# Nanobody variants against a DUF4864 domain-containing protein

The target was a DUF4864 domain-containing protein from Rhodobacterales.

Target sequence: MRQLLFILACCVGLVGPAQAQSDEIKAVIGNQIEAFLADDFATAFTFASPMIREIFRTPENFGSMVRNGYPMVWRPAEIRYLGLEEREGTLWQLVRVTDRQGLAHVLAYQMVNLESGWKINAVQVLETPPPSV

Starting nanobody, numbered sequentially rather than by an antibody scheme: QVQLVESGGGLVQPGGSLRLSCAASGFDFSNHVMNWVRQPPGKGLEWVSDINPDGSFVTYVDSVEGRFTIIRDNDKKMVYLQMTSLKTEDTAVYYCAKDLGFGLGGGGAHEGQGTQVTVSS

Folding the sequences together gives this model.
Amino acid sequence: MRQLLFILACCVGLVGPAQAQSDEIKAVIGNQIEAFLADDFATAFTFASPMIREIFRTPENFGSMVRNGYPMVWRPAEIRYLGLEEREGTLWQLVRVTDRQGLAHVLAYQMVNLESGWKINAVQVLETPPPSV
Amino acid sequence: QVQLVESGGGLVQPGGSLRLSCAASGFDFSNHVMNWVRQPPGKGLEWVSDINPDGSFVTYVDSVEGRFTIIRDNDKKMVYLQMTSLKTEDTAVYYCAKDLGFGLGGGGAHEGQGTQVTVSS
């Protein structure tokens, strides 16, 4: 009977918003990448924050920028979510992408939570860590 | 630390020309897309142009295509914006940026103070 009460007390610590927040952030990033894979820049643009949408104005400008500057995001071969960091009061999801030439890149996605849901406000290409192999 | 130092702005008449320069340091310059963005008076940032790491592809916003040329020199870690046929609507503070579009968030995407271009008769 004492063991059962101890187990019930431990289960109370599993309730937290951080895991749900992490899953929502990953879904937004994943859905945008699926749209890029389909060349659906209109859908991909909906995951961008209002600021990004104002800067680029159209899905066509946004798509042109992604294809030219970020082919590893436009046509990734593999994606791995690394960790979620807070920087200057905003959340950054680290993502490892492998491009179709087999090169690994680490990206940092700045995420903002708006009334319309989580949006991508920036993506930074981080400097390459030392090779693991 | 990433550092981007813009220069070459000034006051010019409509139809004039300017060449902006951006000196980059603190990152592996030749492996990154470089961008020009601008902030017109009283407005938010606008994307102007980008250039891929080896300089083989460039893209421009429609309003500057045919008038502006983006160039990079990976040996000197420099990016340039050659502007011709300048119009009053080109008046802005111009910034270079590392990883624009995905790197422009939070106001930190441009690391420099920018350079003022004023096109006025």

All structures and effects on binding described here were computed, not measured in a laboratory.

## 1. Leu100Tyr

Binder Leu100 rested against target Phe56, and its backbone hydrogen-bonded to target Tyr70. Set against the starting design, the Leu100Tyr candidate was predicted to be an equivalent binder and was not kept. Tyrosine reached target Ile52, Phe62, Met65, Tyr70 and Val123, while binder Leu104 left target Ile55. The gains and losses may have cancelled.

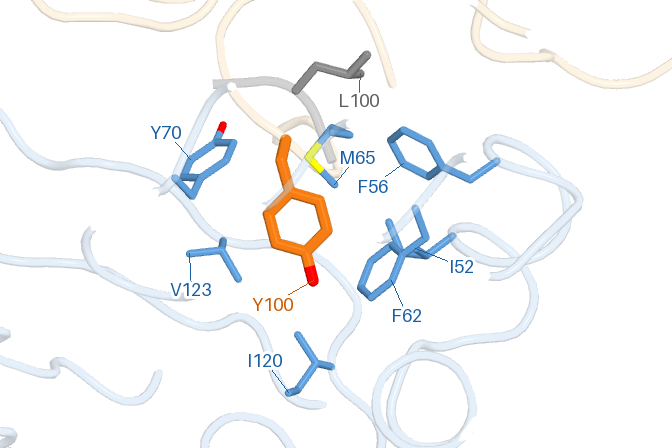
Leu100Tyr, with the old side chain gray, the new one orange, and target residues including Phe56, Met65 and Tyr70 blue. In every panel, a dashed line is a polar contact in that particular model; the description keeps to bonds found in a majority of the models.

## 2. Asp99Leu

Binder Asp99 touched target Val125 and made a backbone hydrogen bond to target Tyr70. Predicted binding worsened with Asp99Leu, so the start remained the current lead. Leucine only grazed Tyr70, and binder His32 and Thr59 lost hydrogen bonds to the target, suggesting that aspartate helped organize the wider interface.

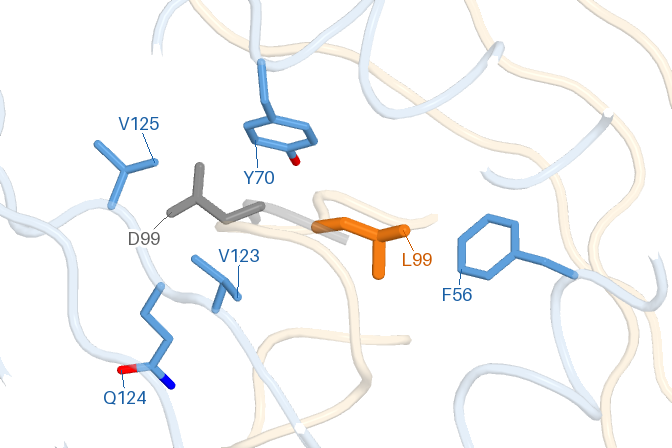
Asp99Leu beside target Tyr70, Gln124 and Val125.

## 3. Asp99Met

The Asp99Met candidate put a flexible, nonpolar side chain in place of the same aspartate beside target Tyr70 and Val125. It was modelled as weaker than the current lead. No reliable bound arrangement emerged, so contacts could not explain the result.

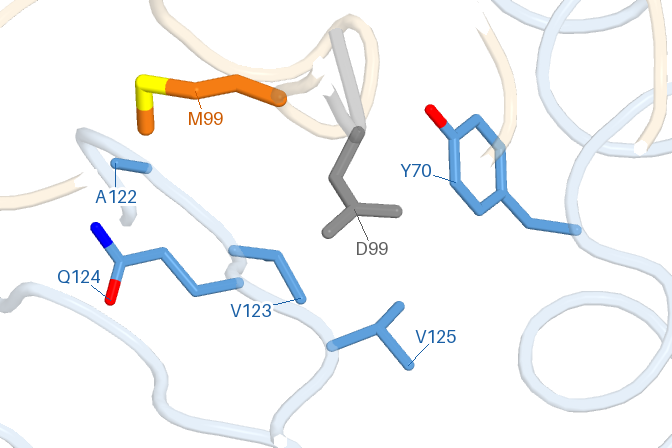
Asp99Met with target Tyr70 and Ala122 through Val125.

## 4. Asn52Asp

Binder Asn52 lightly brushed target Asn68. Asn52Asp underperformed the current lead in the prediction, and its placement on the target was uncertain. Since the two side chains are similar in shape, the added negative charge may have been unwelcome.

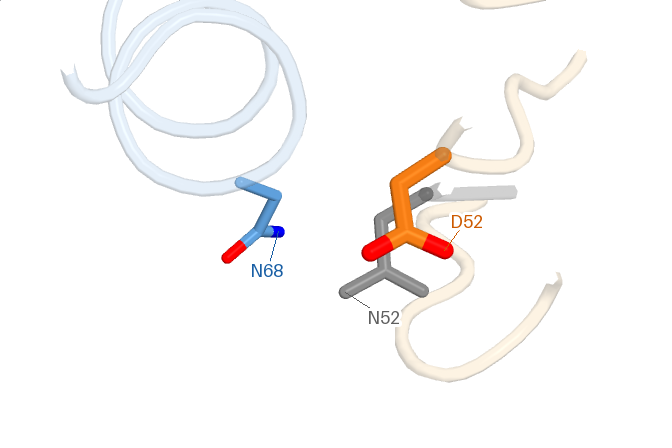
Asn52Asp near target Asn68.

## 5. Val33Tyr and Gly101Thr

Binder Val33 lay against target Gly69, while binder Gly101 skimmed target Ile52, Phe56, Met65 and Ala122. Set against the current lead, the candidate with Val33Tyr and Gly101Thr was a weaker predicted binder. It could not be positioned reliably, and neither mutation could be blamed separately.

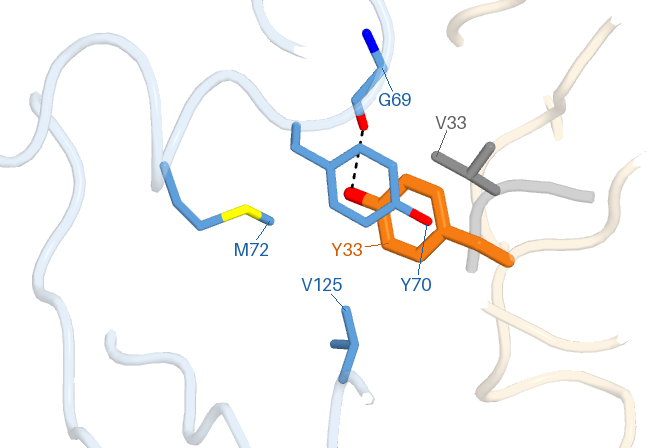
Val33Tyr with target Gly69, Tyr70, Met72 and Val125.

## 6. Gly101Phe

Lacking a side chain, binder Gly101 made only glancing contact around target Phe56 and Ala122. Predicted binding improved greatly with Gly101Phe, and this candidate became the current lead.

The new ring settled against target Trp92 and Gln124. Binder Phe102 also gained target Ile52 and Phe56, and binder Asp99 gained target Gln124. Covering this surface with an aromatic ring, and perhaps stiffening the glycine-rich loop, apparently outweighed losing binder Asp50's hydrogen bond to target Asn68 and binder Leu104's contact with target Ile55.

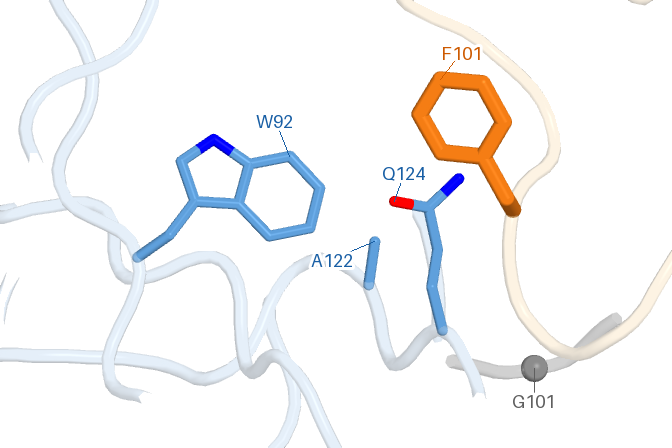
Gly101Phe beside target Trp92, Ala122 and Gln124, with the old binder overlaid on the new pose.

## 7. Asp28Thr

Binder Asp28 hydrogen-bonded through its backbone to target Glu127, bringing like charges close together. Built from the current lead, Asp28Thr was predicted to be neither stronger nor weaker and was set aside. Threonine removed the repulsion and added a side-chain hydrogen bond to Glu127. Competition from water may have limited the value of both changes.

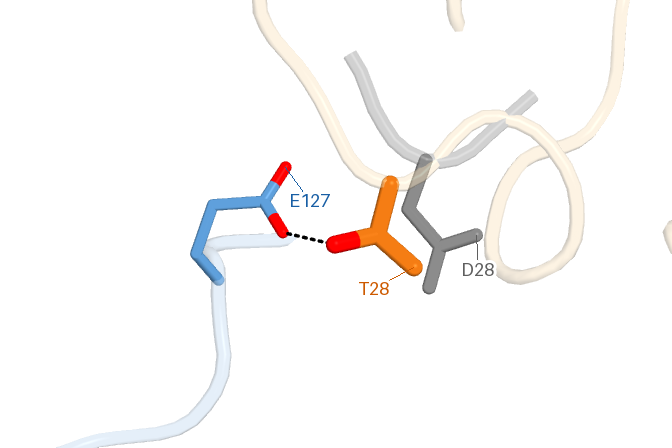
Asp28Thr beside target Glu127.

## 8. Asp99Trp and Leu100Trp

In the current lead, binder Asp99 touched target Gln124 and Val125 and hydrogen-bonded to the latter's backbone. Binder Leu100 nestled among target Phe56, Met65, Tyr70 and Val123. Together, Asp99Trp and Leu100Trp fell far below the current lead in predicted binding.

Trp99 found no stable contact. Trp100 reached hydrophobic residues but lacked leucine's backbone hydrogen bonds to Tyr70 and Val123, and binder Phe101 left target Trp92. The bulky rings probably distorted the loop, though their effects could not be separated.

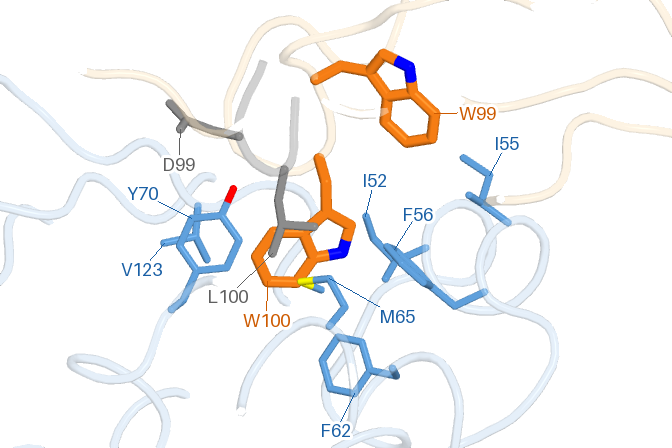
Asp99Trp and Leu100Trp with target residues including Ile52, Phe56, Met65 and Val123.

## 9. Leu100Ile

Binder Leu100 combined hydrophobic packing with backbone hydrogen bonds to target Tyr70 and Val123. Against the current lead, Leu100Ile was computed to be a weaker binder. The nanobody shifted, isoleucine retained only target Phe56, and binder Phe101 lost target Trp92. Isoleucine branches nearer the backbone than leucine, so shape probably mattered as well as hydrophobicity.

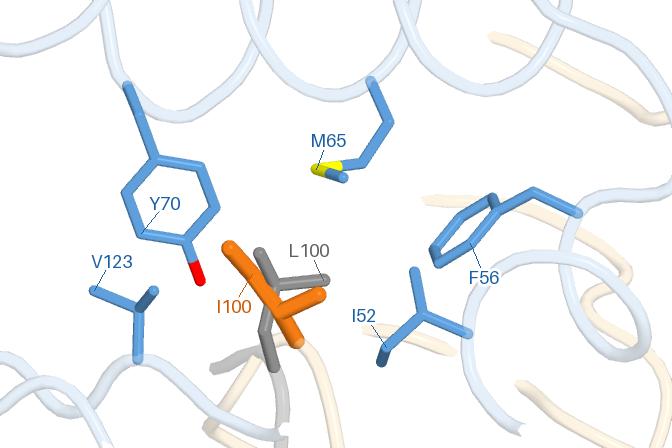
Leu100Ile among target Ile52, Phe56, Met65, Tyr70 and Val123.

## 10. Val33Pro

Binder Val33 contacted target Gly69 and Tyr70. Predicted binding held with Val33Pro, leaving the current lead unchanged. Proline kept those contacts as the nanobody moved. Binder Trp47 gained target Met65 and binder Asp50 bonded to target Asn68, but losses at binder Thr59, Asp99 and Phe101 seemed to offset this.

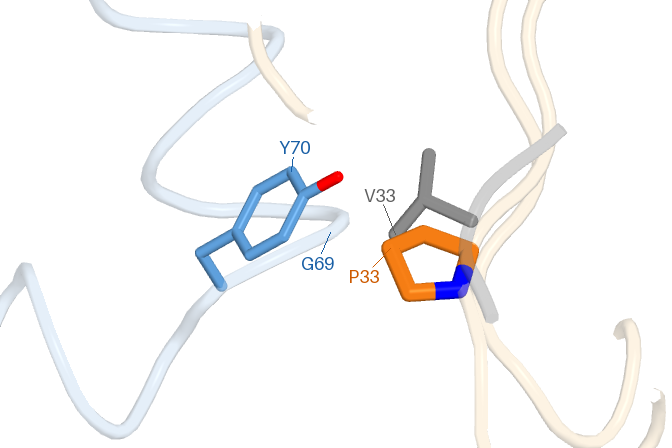
Val33Pro against target Gly69 and Tyr70.

## 11. Phe27Pro and Asp99Glu

Binder Phe27 scarcely reached target Glu127, while binder Asp99 held the backbone of target Val125. Adding Phe27Pro and Asp99Glu to the current lead gave a weaker predicted binder. In the shifted complex, proline had no lasting contact, and glutamate bonded to target Tyr70 instead of Val125. Glutamate's extra length may have spoiled the fit despite its unchanged charge, although proline could also have contributed.

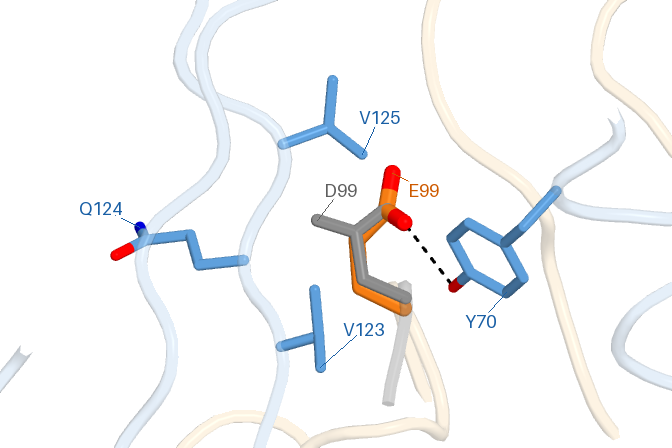
Asp99Glu with target Tyr70, Val123, Gln124 and Val125.

## 12. Asp99Met

Asp99Met was tried again, now with binder Phe101 present and the aspartate lying against target Gln124 and Val125. The candidate underperformed the current lead by a wide predicted margin. Methionine found no steady partner, the nanobody moved, and binder His32 lost target Val125 and Glu127. A likely cause was that methionine could not replace aspartate's hydrogen bond to the target backbone.

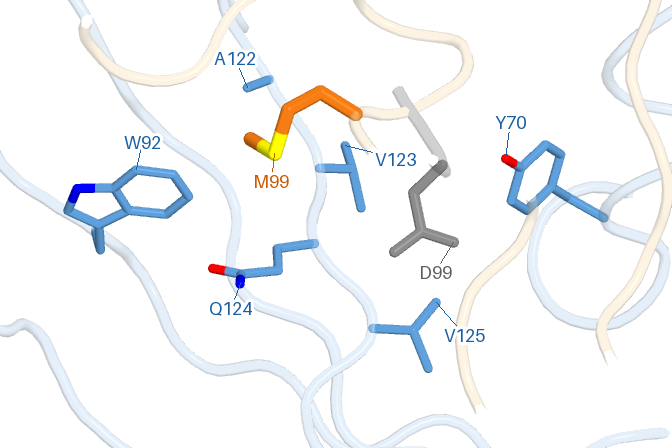
Asp99Met with target residues including Tyr70, Trp92, Gln124 and Val125.

## 13. Asp28Thr and Phe57Gly

Binder Asp28 sat near the like charge of target Glu127, and binder Phe57 hardly met target Asn68. The candidate with Asp28Thr and Phe57Gly was predicted to bind more strongly than the current lead, and both mutations were carried forward.

Thr28 added a hydrogen bond to Glu127. The Gly57 backbone and binder Asp50 bonded to Asn68, while binder Asn52 and Thr59 closed against it, the latter giving up its hydrogen bond. Since Asp28Thr alone had been neutral, removing the ring plausibly helped by allowing a closer approach, but Phe57Gly was never tested alone.

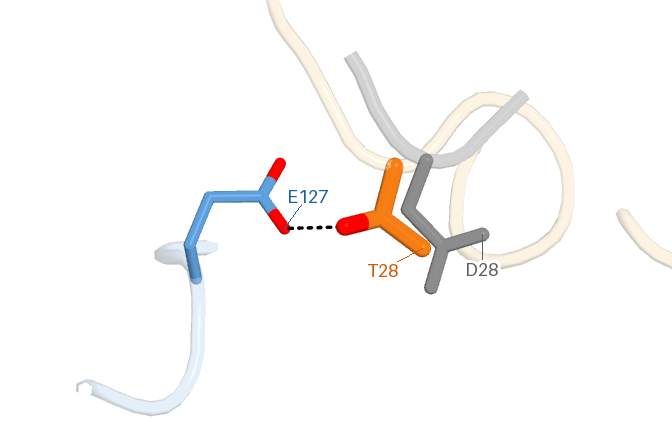
Asp28Thr next to target Glu127.

## 14. Asp99Phe

Binder Asp99 still touched target Gln124 and bonded to the backbone of target Val125. Modelled binding worsened sharply with Asp99Phe. The ring kept only Gln124, the nanobody shifted, and binder Glu46 lost a salt bridge to target Arg57. Hydrophobic bulk again seemed a poor substitute for a short polar anchor.

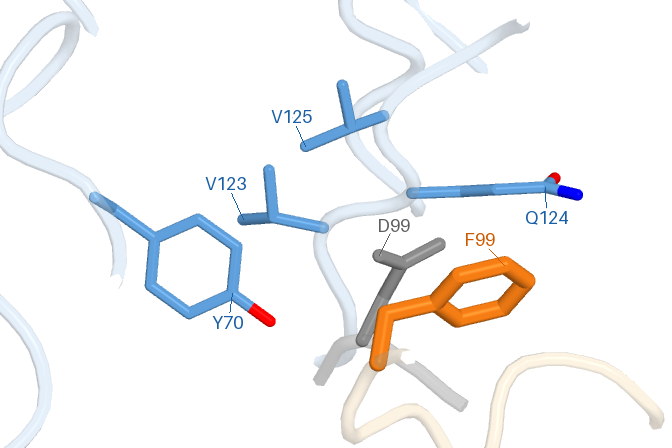
Asp99Phe near target Tyr70, Val123, Gln124 and Val125.

## 15. Asp50Asn

Binder Asp50 touched target Met65 and hydrogen-bonded to target Asn68. Built from the current lead, Asp50Asn was the weaker binder in the prediction. Yet asparagine preserved these interactions and added a hydrogen bond to the Met65 backbone, so the contacts did not explain the decline.

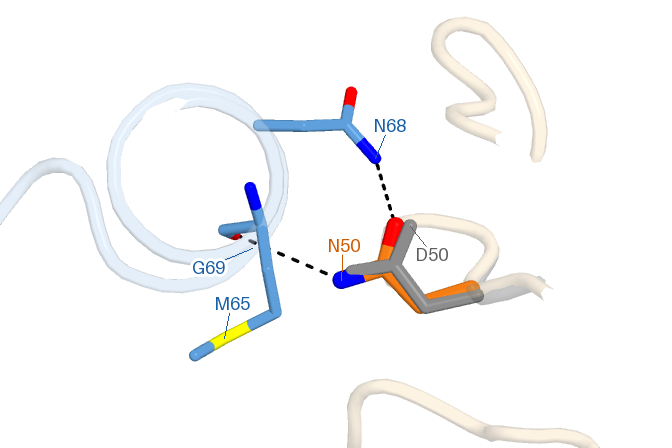
Asp50Asn with target Met65, Asn68 and Gly69.

## 16. Thr59Asp

Binder Thr59 leaned on Ser64 and Asn68 in a target helix. Thr59Asp matched the current lead in predicted binding and was not adopted. Aspartate kept those contacts and hydrogen-bonded to Ser64, perhaps just repaying the cost of stripping water from a charged group.

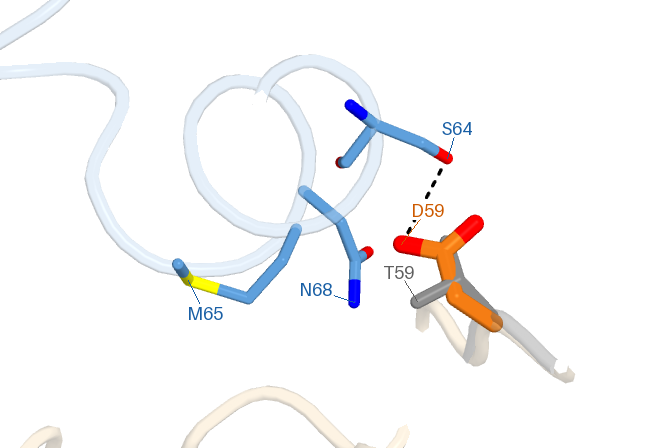
Thr59Asp beside target Ser64, Met65 and Asn68.

## 17. Leu100Pro

Binder Leu100 sat against target Phe56 and Met65, with its backbone bonded to target Tyr70 and Val123. Set against the current lead, Leu100Pro was a far weaker predicted binder. Proline merely brushed Phe56 and Tyr70, and the backbone bonds disappeared. Its constrained ring and missing amide hydrogen probably suited neither of leucine's roles.

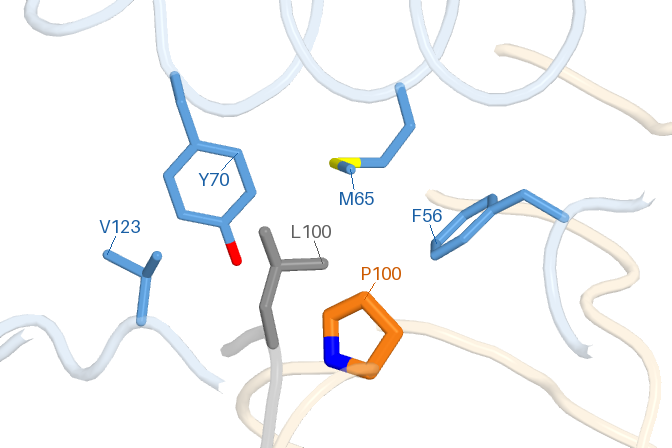
Leu100Pro among target Phe56, Met65, Tyr70 and Val123.

## 18. Val33Pro

Binder Val33 still rested on target Gly69 and Tyr70, now in a nanobody carrying Thr28 and Gly57. Predicted binding improved with Val33Pro, making this candidate the current lead. Proline kept the same partners, and binder Leu100 gained target Ile52. The mutation had earlier been neutral and had shifted the complex, so its rigidity may have helped only once the surrounding fit had changed.

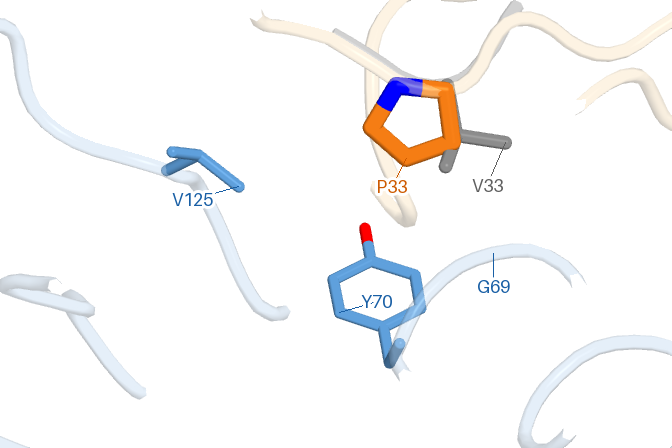
Val33Pro with target Gly69, Tyr70 and Val125.

## What the target wants from a binder

The best design combined Asp28Thr, Val33Pro, Phe57Gly and Gly101Phe. It was predicted to bind far better than the start, with a confidently modelled interface.

Final sequence: QVQLVESGGGLVQPGGSLRLSCAASGFTFSNHPMNWVRQPPGKGLEWVSDINPDGSGVTYVDSVEGRFTIIRDNDKKMVYLQMTSLKTEDTAVYYCAKDLFFGLGGGGAHEGQGTQVTVSS

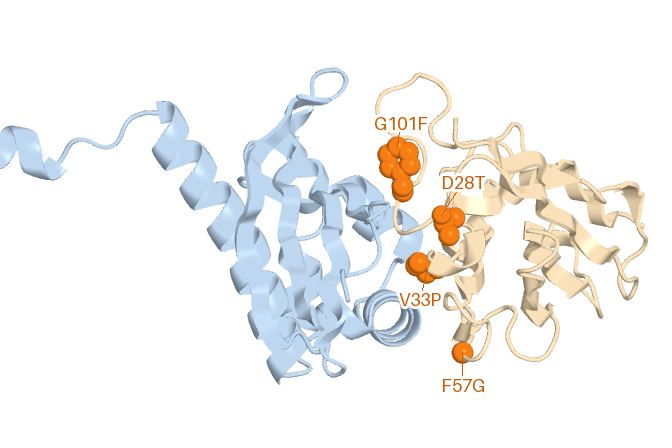
The final complex, with the target pale blue, the binder pale orange, and side chains that differ from the start as orange spheres.

The predictions favored an interface built around binder positions 99 to 102. Position 99 did best as a short aspartate bonded to the backbone of target Val125. Position 100 suited leucine, which fitted among target Ile52, Phe56, Met65, Tyr70 and Val123 while keeping its backbone hydrogen bonds; tyrosine was equivalent in the starting design. Phenylalanine at 101, against target Trp92 and Gln124, gave the largest predicted gain. Phe102, never varied, covered target Met51, Ile52, Ile55 and Phe56.

Around this core, the predictions favored binder Asp50, Asn52 and a small Gly57 near target Asn68, together with a neutral binder Thr28 near target Glu127. With those present, proline was preferred at binder position 33, while position 59 accepted threonine or aspartate.

The predictions disfavored hydrophobic replacements at binder position 99, isoleucine or proline at 100, and swaps between aspartate and asparagine at 50 or 52. An extra hydrogen bond alone did not assure better predicted binding.